# Shaping a minibinder for phage T3 S-adenosylmethionine lyase

S-adenosylmethionine lyase from Enterobacteria phage T3 is an enzyme that breaks down its host's main methyl donor. The site considered here is a mostly helical patch of its surface.

Target sequence: MIFTKEPAHVFYVLVSAFRSNLCDEVNMSRHRHMVSTLRAAPGLYGSVESTDLTGCYREAISSAPTEEKTVRVRCKDKAQALNVARLACNEWEQDCVLVYKSQTHTAGLVYAKGIDGYKAERLPGSFQEVPKGAPLQGCFTIDEFGRRWQVQ

The starting minibinder, 74 residues long: RPAWEDREFATPDDFLDHLLFRALKGADARALARMLRRQSPDVQRRGRAALERAARLGPASASNYREVIRLFEQ

Backbone model:
Amino acid sequence: MIFTKEPAHVFYVLVSAFRSNLCDEVNMSRHRHMVSTLRAAPGLYGSVESTDLTGCYREAISSAPTEEKTVRVRCKDKAQALNVARLACNEWEQDCVLVYKSQTHTAGLVYAKGIDGYKAERLPGSFQEVPKGAPLQGCFTIDEFGRRWQVQ
Amino acid sequence: RPAWEDREFATPDDFLDHLLFRALKGADARALARMLRRQSPDVQRRGRAALERAARLGPASASNYREVIRLFEQ
């Protein structure tokens, strides 16, 4: 008898409440409010695993990145991940959220603003840690331990 | 009456974050002023100050913060 146990599929959602046209105080207030909203309904959204990530976008290697406070939500299934995406896109007016699977780190962008369902864009590669010192351009995430992550 | 007007909050900070959020989204300024008036005197002072700071620091087109203050102080 062969016993095979696959790990439980967990979906991580990286989501921000920030908007670039708002000042830091307002953006931090939005961040705390979104975290409070997510925590109020864990059956609907899952578990807020960390509130200390930084979402980054760097246009050019020589430029300072733009930064936004980012939340990692641990979702037990796609339904929870979609609920988080709908909340972020419609209430906090985010364009999309990043979703990745725990086992494979396959990742996609979920767009849910102003639509009945959702749209998903699979990103080529996987969401993986980038070695220290490597130059980073484009979108990346700094986790609560200072490790840098990017879909590559 | 919107459902969010009667929402209860675990802490004053949660209420203040909610107040700023709804004001930013253009919620009815009279409803926001009523909601703030129902709070303790300390929370009312903090809410008024938070709206003032947000109005000063944020883009003028993004909120009705000053209108809420004006109605609250009537």

On the target, the site takes in helical residues between E25 and A40 and from N90 to W92, along with loop residues L22, C23 and E93.

Every structure and every shift in binding described here came from computation, not measurement. Each design made one substitution in the best design so far. At first that was the starting binder, which could not be placed reliably on the target.

## D17W

Tryptophan replaced D17 in the binder's first helix, an aspartate with no assignable partner. The design was an equally poor predicted binder, still lacking a dependable pose, and the substitution was dropped.

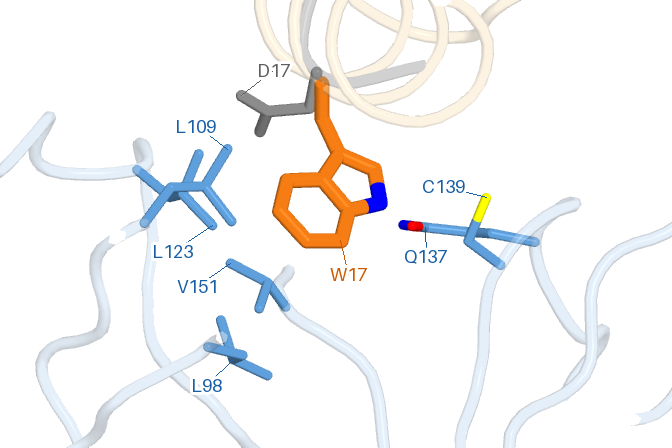
D17W, with the old side chain in gray, the new one in orange, and target residues including L98, L109 and L123 in blue. The close-ups each come from a single predicted structure, whose polar contacts are dashed; only those that persist from model to model count as bonds in the text.

## R1E

The binder's first residue, a loop arginine without established contacts, became glutamate. The modelled interface did not improve. Reversing this charge left the placement uncertain, so R1 stayed.

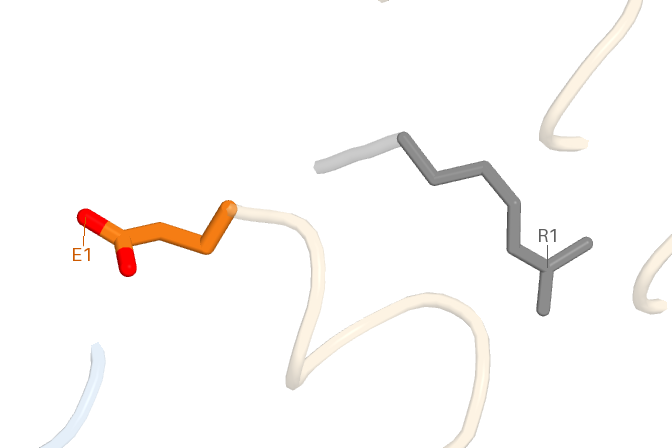
R1E, with no target residue close enough to draw.

## K25Y

Binder K25, in helix 1 and with no defined contacts, was exchanged for tyrosine. This was predicted to be neutral. The ring brought no reliable docking, and lysine was retained.

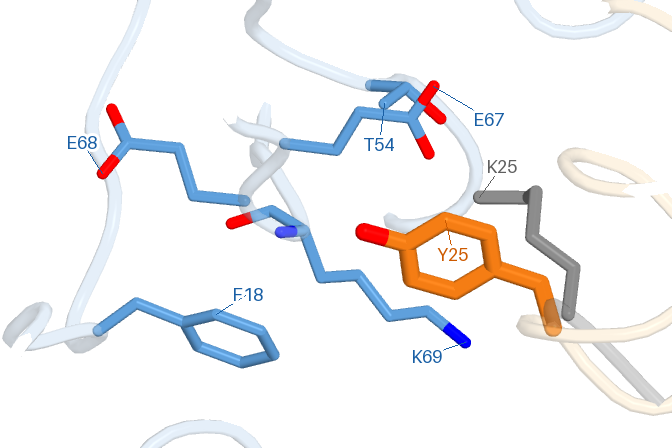
K25Y with target residues F18, T54, E67, E68 and K69.

## D17Y

Tyrosine was next at binder D17, whose partners remained unknown. It was computed to be no more favorable than aspartate. Like tryptophan, it failed to settle the binder and was set aside.

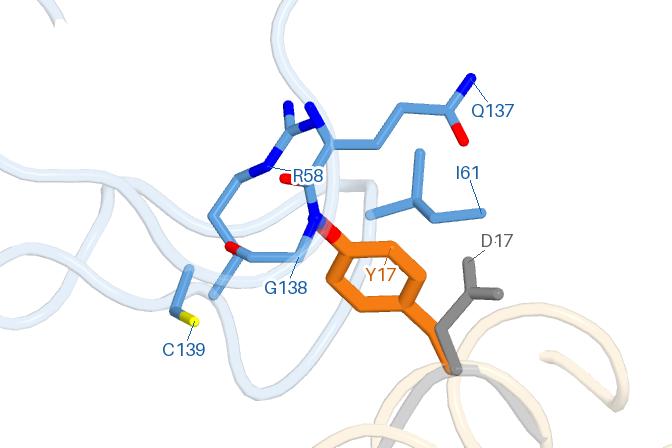
D17Y with target residues R58, I61, Q137, G138 and C139.

## L57M

In binder helix 3, L57 had no trustworthy contacts when it gave way to the more flexible methionine. Predicted binding stayed just as poor. The pose was unresolved, and leucine remained.

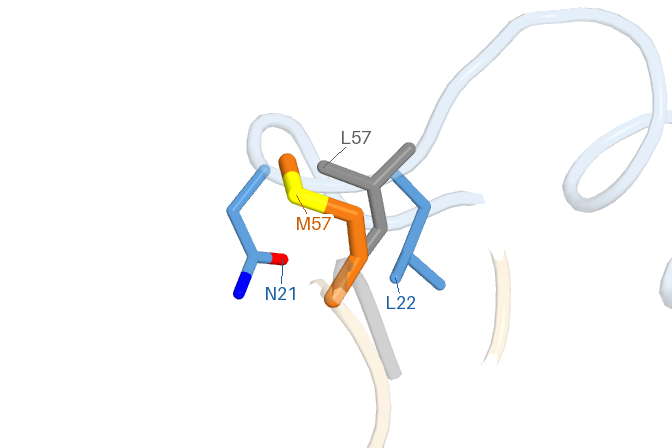
L57M with target residues N21 and L22.

## E52R

Binder E52, also in helix 3 and without known partners, became arginine. The charge reversal was predicted neither to boost nor to diminish binding. No clear interface emerged, and it was not kept.

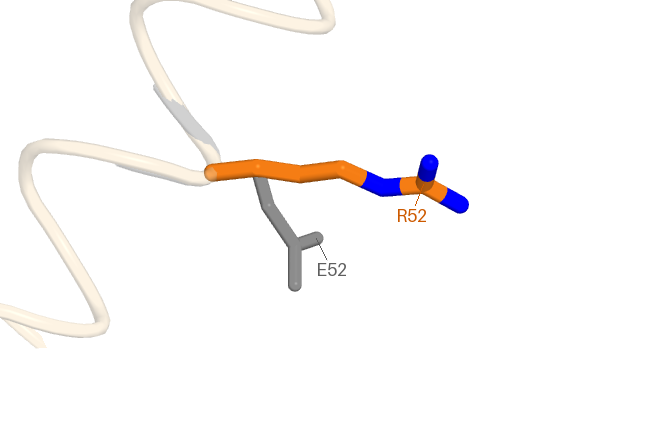
E52R, with no target residue within drawing range.

## R7E

Glutamate took the place of binder R7, a loop residue whose contacts were undetermined. The result was no better a predicted binder. Its position was still doubtful, and arginine stayed.

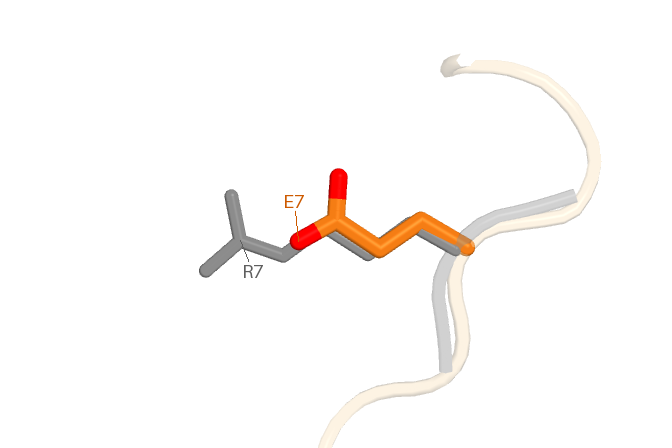
R7E, with no target residue near enough to appear.

## D14N

Asparagine removed the charge from binder D14, a helix 1 residue with no identifiable partner. The effect was computed to be neutral. Docking remained ambiguous, leaving the starting binder as the best design so far.

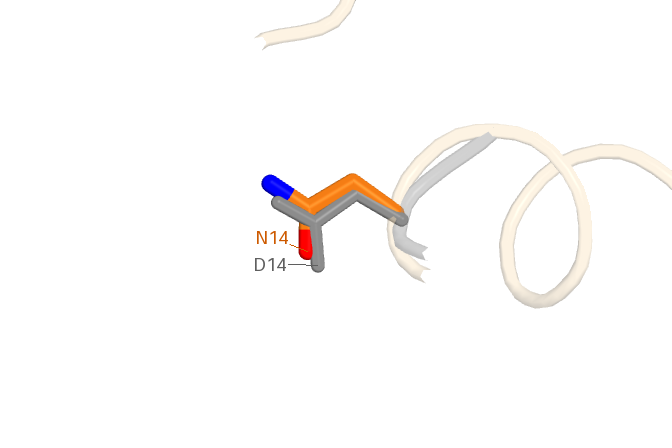
D14N, without any target residue nearby to show.

## A54F

Binder A54, a small helix 3 residue with no defined contacts, became phenylalanine. The modelled interface improved dramatically.

The binder now had a credible pose, with F54 resting against target E25, V26 and S29. The ring probably reached surface that alanine's methyl group could not, covering the valine and the nonpolar portions of its neighbors. This became the best design so far.

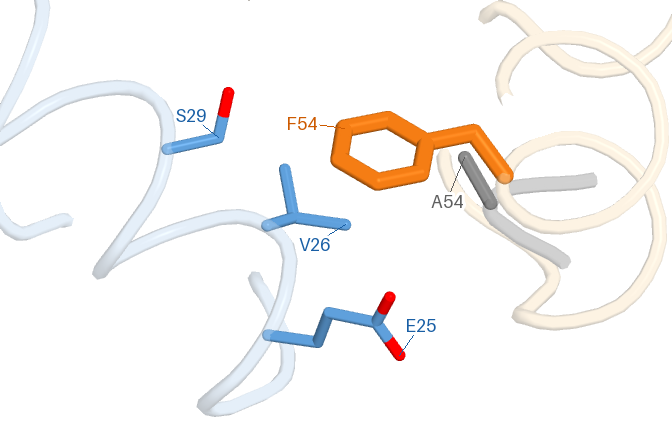
A54F with target residues E25, V26 and S29.

## F54E

Glutamate replaced binder F54, which had lain against target E25, V26 and S29. The substitution was predicted to be severely damaging, and the defined pose vanished. A negative charge would likely be unwelcome beside target E25, but uncharged alanine had also fared poorly, pointing to a need for hydrophobic bulk. F54 was kept.

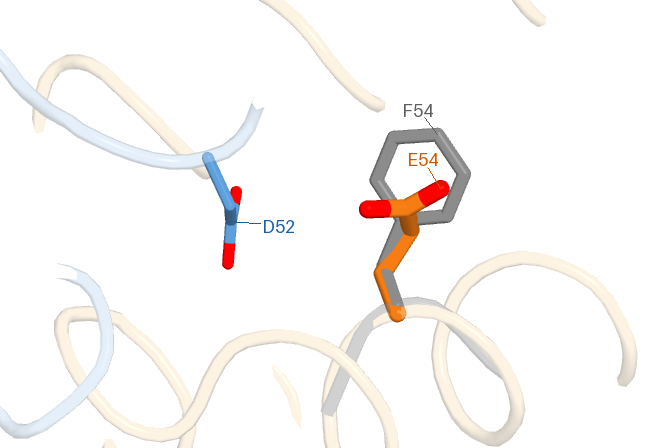
F54E with target residue D52.

## R22Y

Binder R22, in helix 1, formed a salt bridge with target E91 before being changed to tyrosine. This was predicted to be tolerated, with little difference either way.

Y22 only grazed target H33 and E91. Elsewhere, binder R7 gained a hydrogen bond to target S36, while binder F21 lost its packing against target R30. The salt bridge may have been dispensable, or these shifts may have balanced out. R22 stayed.

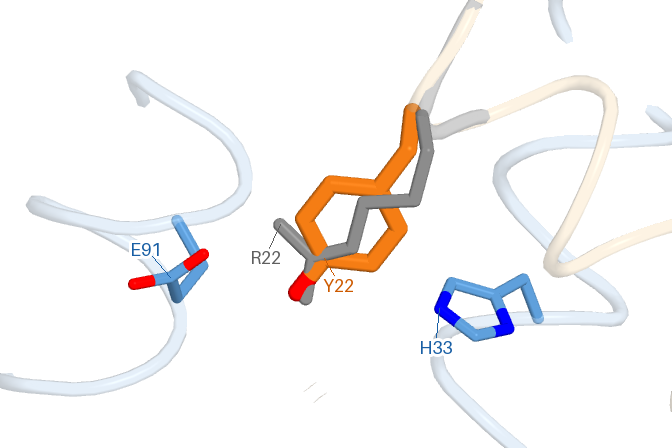
R22Y with target residues H33 and E91.

## L20H

Histidine replaced binder L20, a helix 1 residue that just brushed target S29. The design was a far poorer predicted binder, with no dependable pose, and was discarded. So light a contact does not explain the loss. Leucine may instead have supported the packing of the binder's own helices, a role that suits a polar ring poorly.

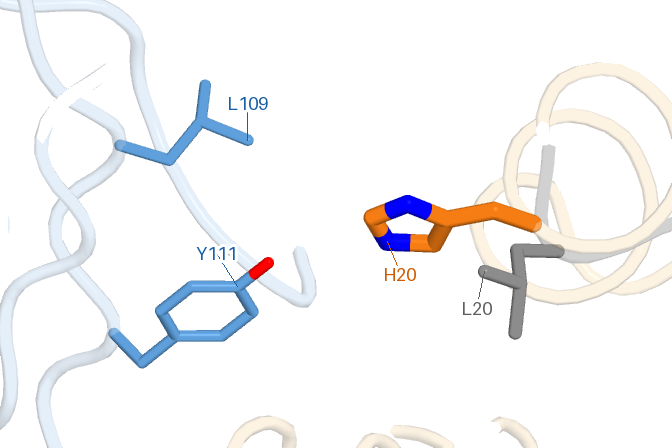
L20H with target residues L109 and Y111.

## H18Q

Binder H18, which leaned on target H33 from helix 1, became glutamine. This was computed to be strongly unfavorable, and the binder could no longer be placed with confidence. Glutamine can form hydrogen bonds but has no ring, suggesting that histidine's flat shape mattered against H33. H18 was retained.

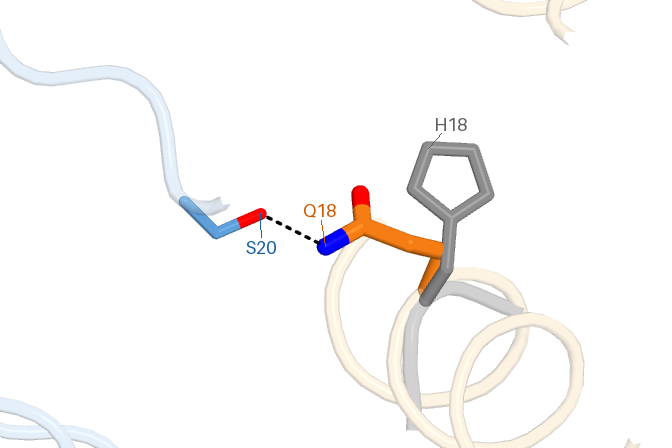
H18Q with target residue S20.

## L24Q

Farther along helix 1, binder L24 sat against target R30 and was swapped for glutamine. The modelled interface neither improved nor deteriorated appreciably.

Q24 hydrogen-bonded to R30, while binder R53 stopped packing against target E25. Arginine offers both a nonpolar stem and a polar tip, which may be why either partner served. The substitution was not carried forward.

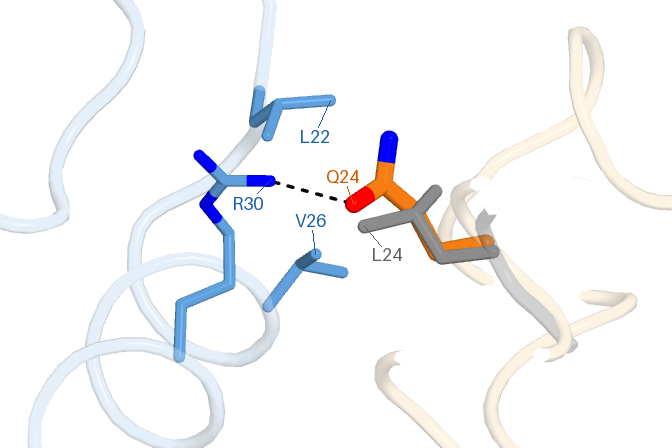
L24Q with target residues L22, V26 and R30.

## G58D

Aspartate replaced binder G58, a loop residue just past helix 3 with no consistent target contact. The substitution was predicted to be advantageous.

D58 made only glancing contact with target L22 and V26. Binder R7 gained a hydrogen bond to target S36, and binder F21 settled against target E91. Meanwhile, packing was lost between binder L24 and target R30, and between binder F54 and target E25.

An acid is no obvious match for leucine and valine, so the local contacts explain little. Replacing glycine may have stiffened the loop or adjusted how the binder sat. With F54 and D58, this became the best design so far.

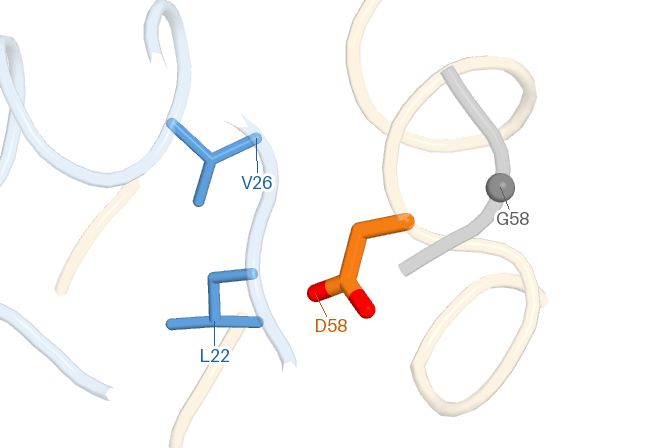
G58D with target residues L22 and V26.

## L20H alongside D58

Binder L20, still at the fringe of target S29, was changed to histidine in this new background. The substitution was predicted to diminish binding sharply. Once more the pose became uncertain, consistent with a structural role for leucine, which was kept.

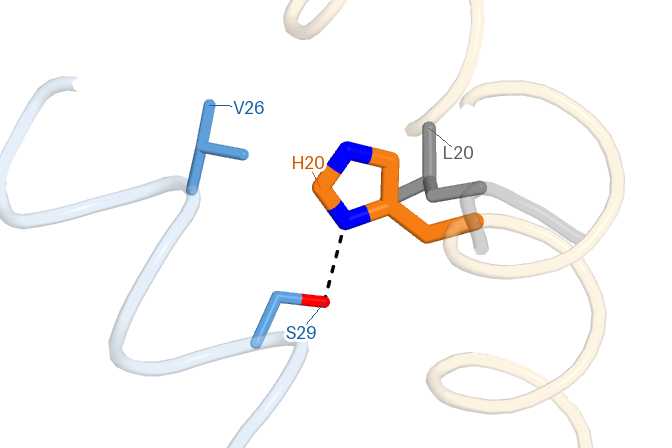
L20H with target residues V26 and S29.

## F21N

Asparagine replaced binder F21, a helix 1 residue nestled against target H33, E91 and W92. The modelled interface deteriorated badly, leaving no reliable pose. Phenylalanine had spanned both helical parts of the site, and a short polar amide presumably could neither bridge them nor pack as well against their rings. F21 stayed.

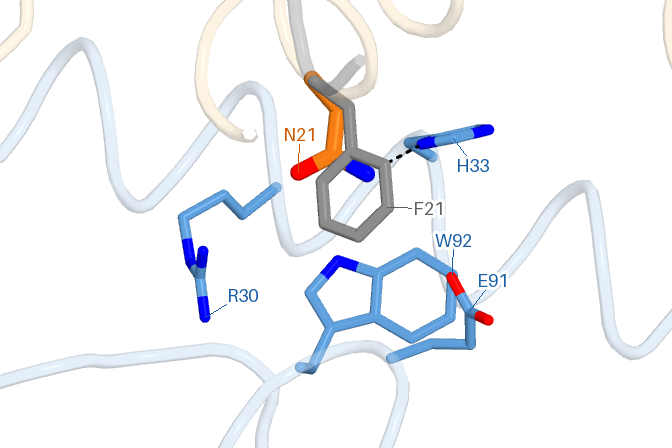
F21N with target residues R30, H33, E91 and W92.

## D58I

Binder D58, skimming target L22 and V26 from its loop, became isoleucine. The design was a better predicted binder.

I58 packed against V26, which binder F54 and L57 also covered. A branched hydrocarbon probably suited this nonpolar spot better than a carboxylate did. Both aspartate and isoleucine ranked above glycine, so having a side chain may have helped, with hydrophobic character adding more. I58 was kept.

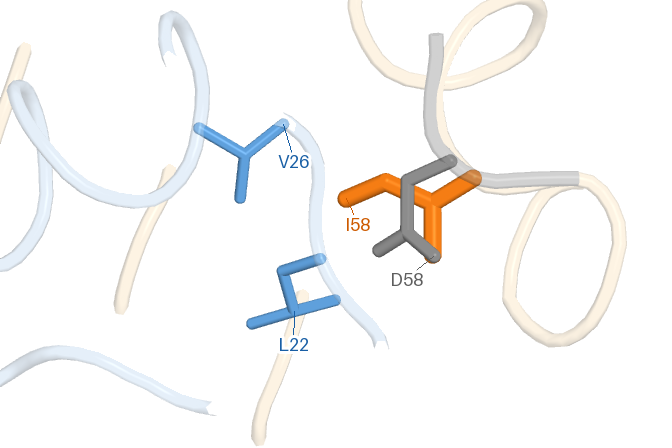
D58I with target residues L22 and V26.

## A54F and G58I together

The best design overall differed from the start by A54F and G58I. It was a far better predicted binder, with a confidently modelled interface.

Its sequence: RPAWEDREFATPDDFLDHLLFRALKGADARALARMLRRQSPDVQRRGRAALERFARLIPASASNYREVIRLFEQ

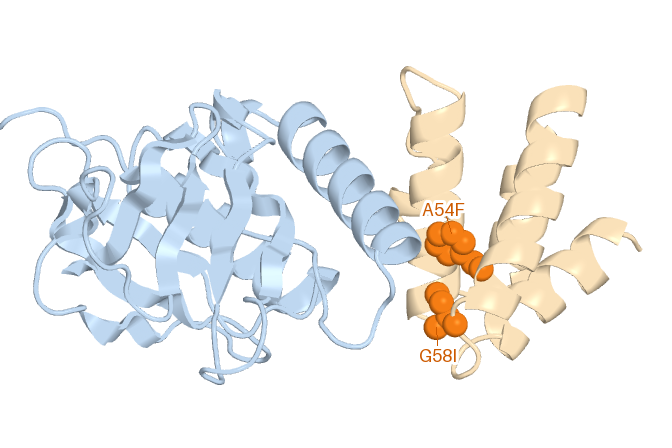
The whole final complex, with the target in pale blue, the binder in pale orange, and the side chains from A54F and G58I as orange spheres.

## What this target wants from a binder

The predictions favored hydrophobic cover around target V26. That meant a large nonpolar side chain at binder position 54, where phenylalanine far outranked alanine and glutamate, with L57 and I58 alongside. They also favored rings against target H33: binder H18 packed and hydrogen-bonded there, while binder F21 reached across to target E91 and W92. Leucine was preferred at binder position 20, possibly to support the fold.

Polar contacts surrounded this core. Binder D17 formed a salt bridge with target R32, binder K25 with target E93, and binder R53 with target E25, while binder R7 hydrogen-bonded to target S36 and T37. Their individual worth remained uncertain, since R53 was never varied and the others were changed only in designs without a reliable pose. Binder positions 22 and 24 appeared forgiving, accepting tyrosine and glutamine respectively.

The predictions argued against an acid at binder position 54, amides in place of the rings at 18 and 21, and histidine at 20. They also favored filling positions 54 and 58 with substantial hydrophobic side chains over leaving them as alanine and glycine.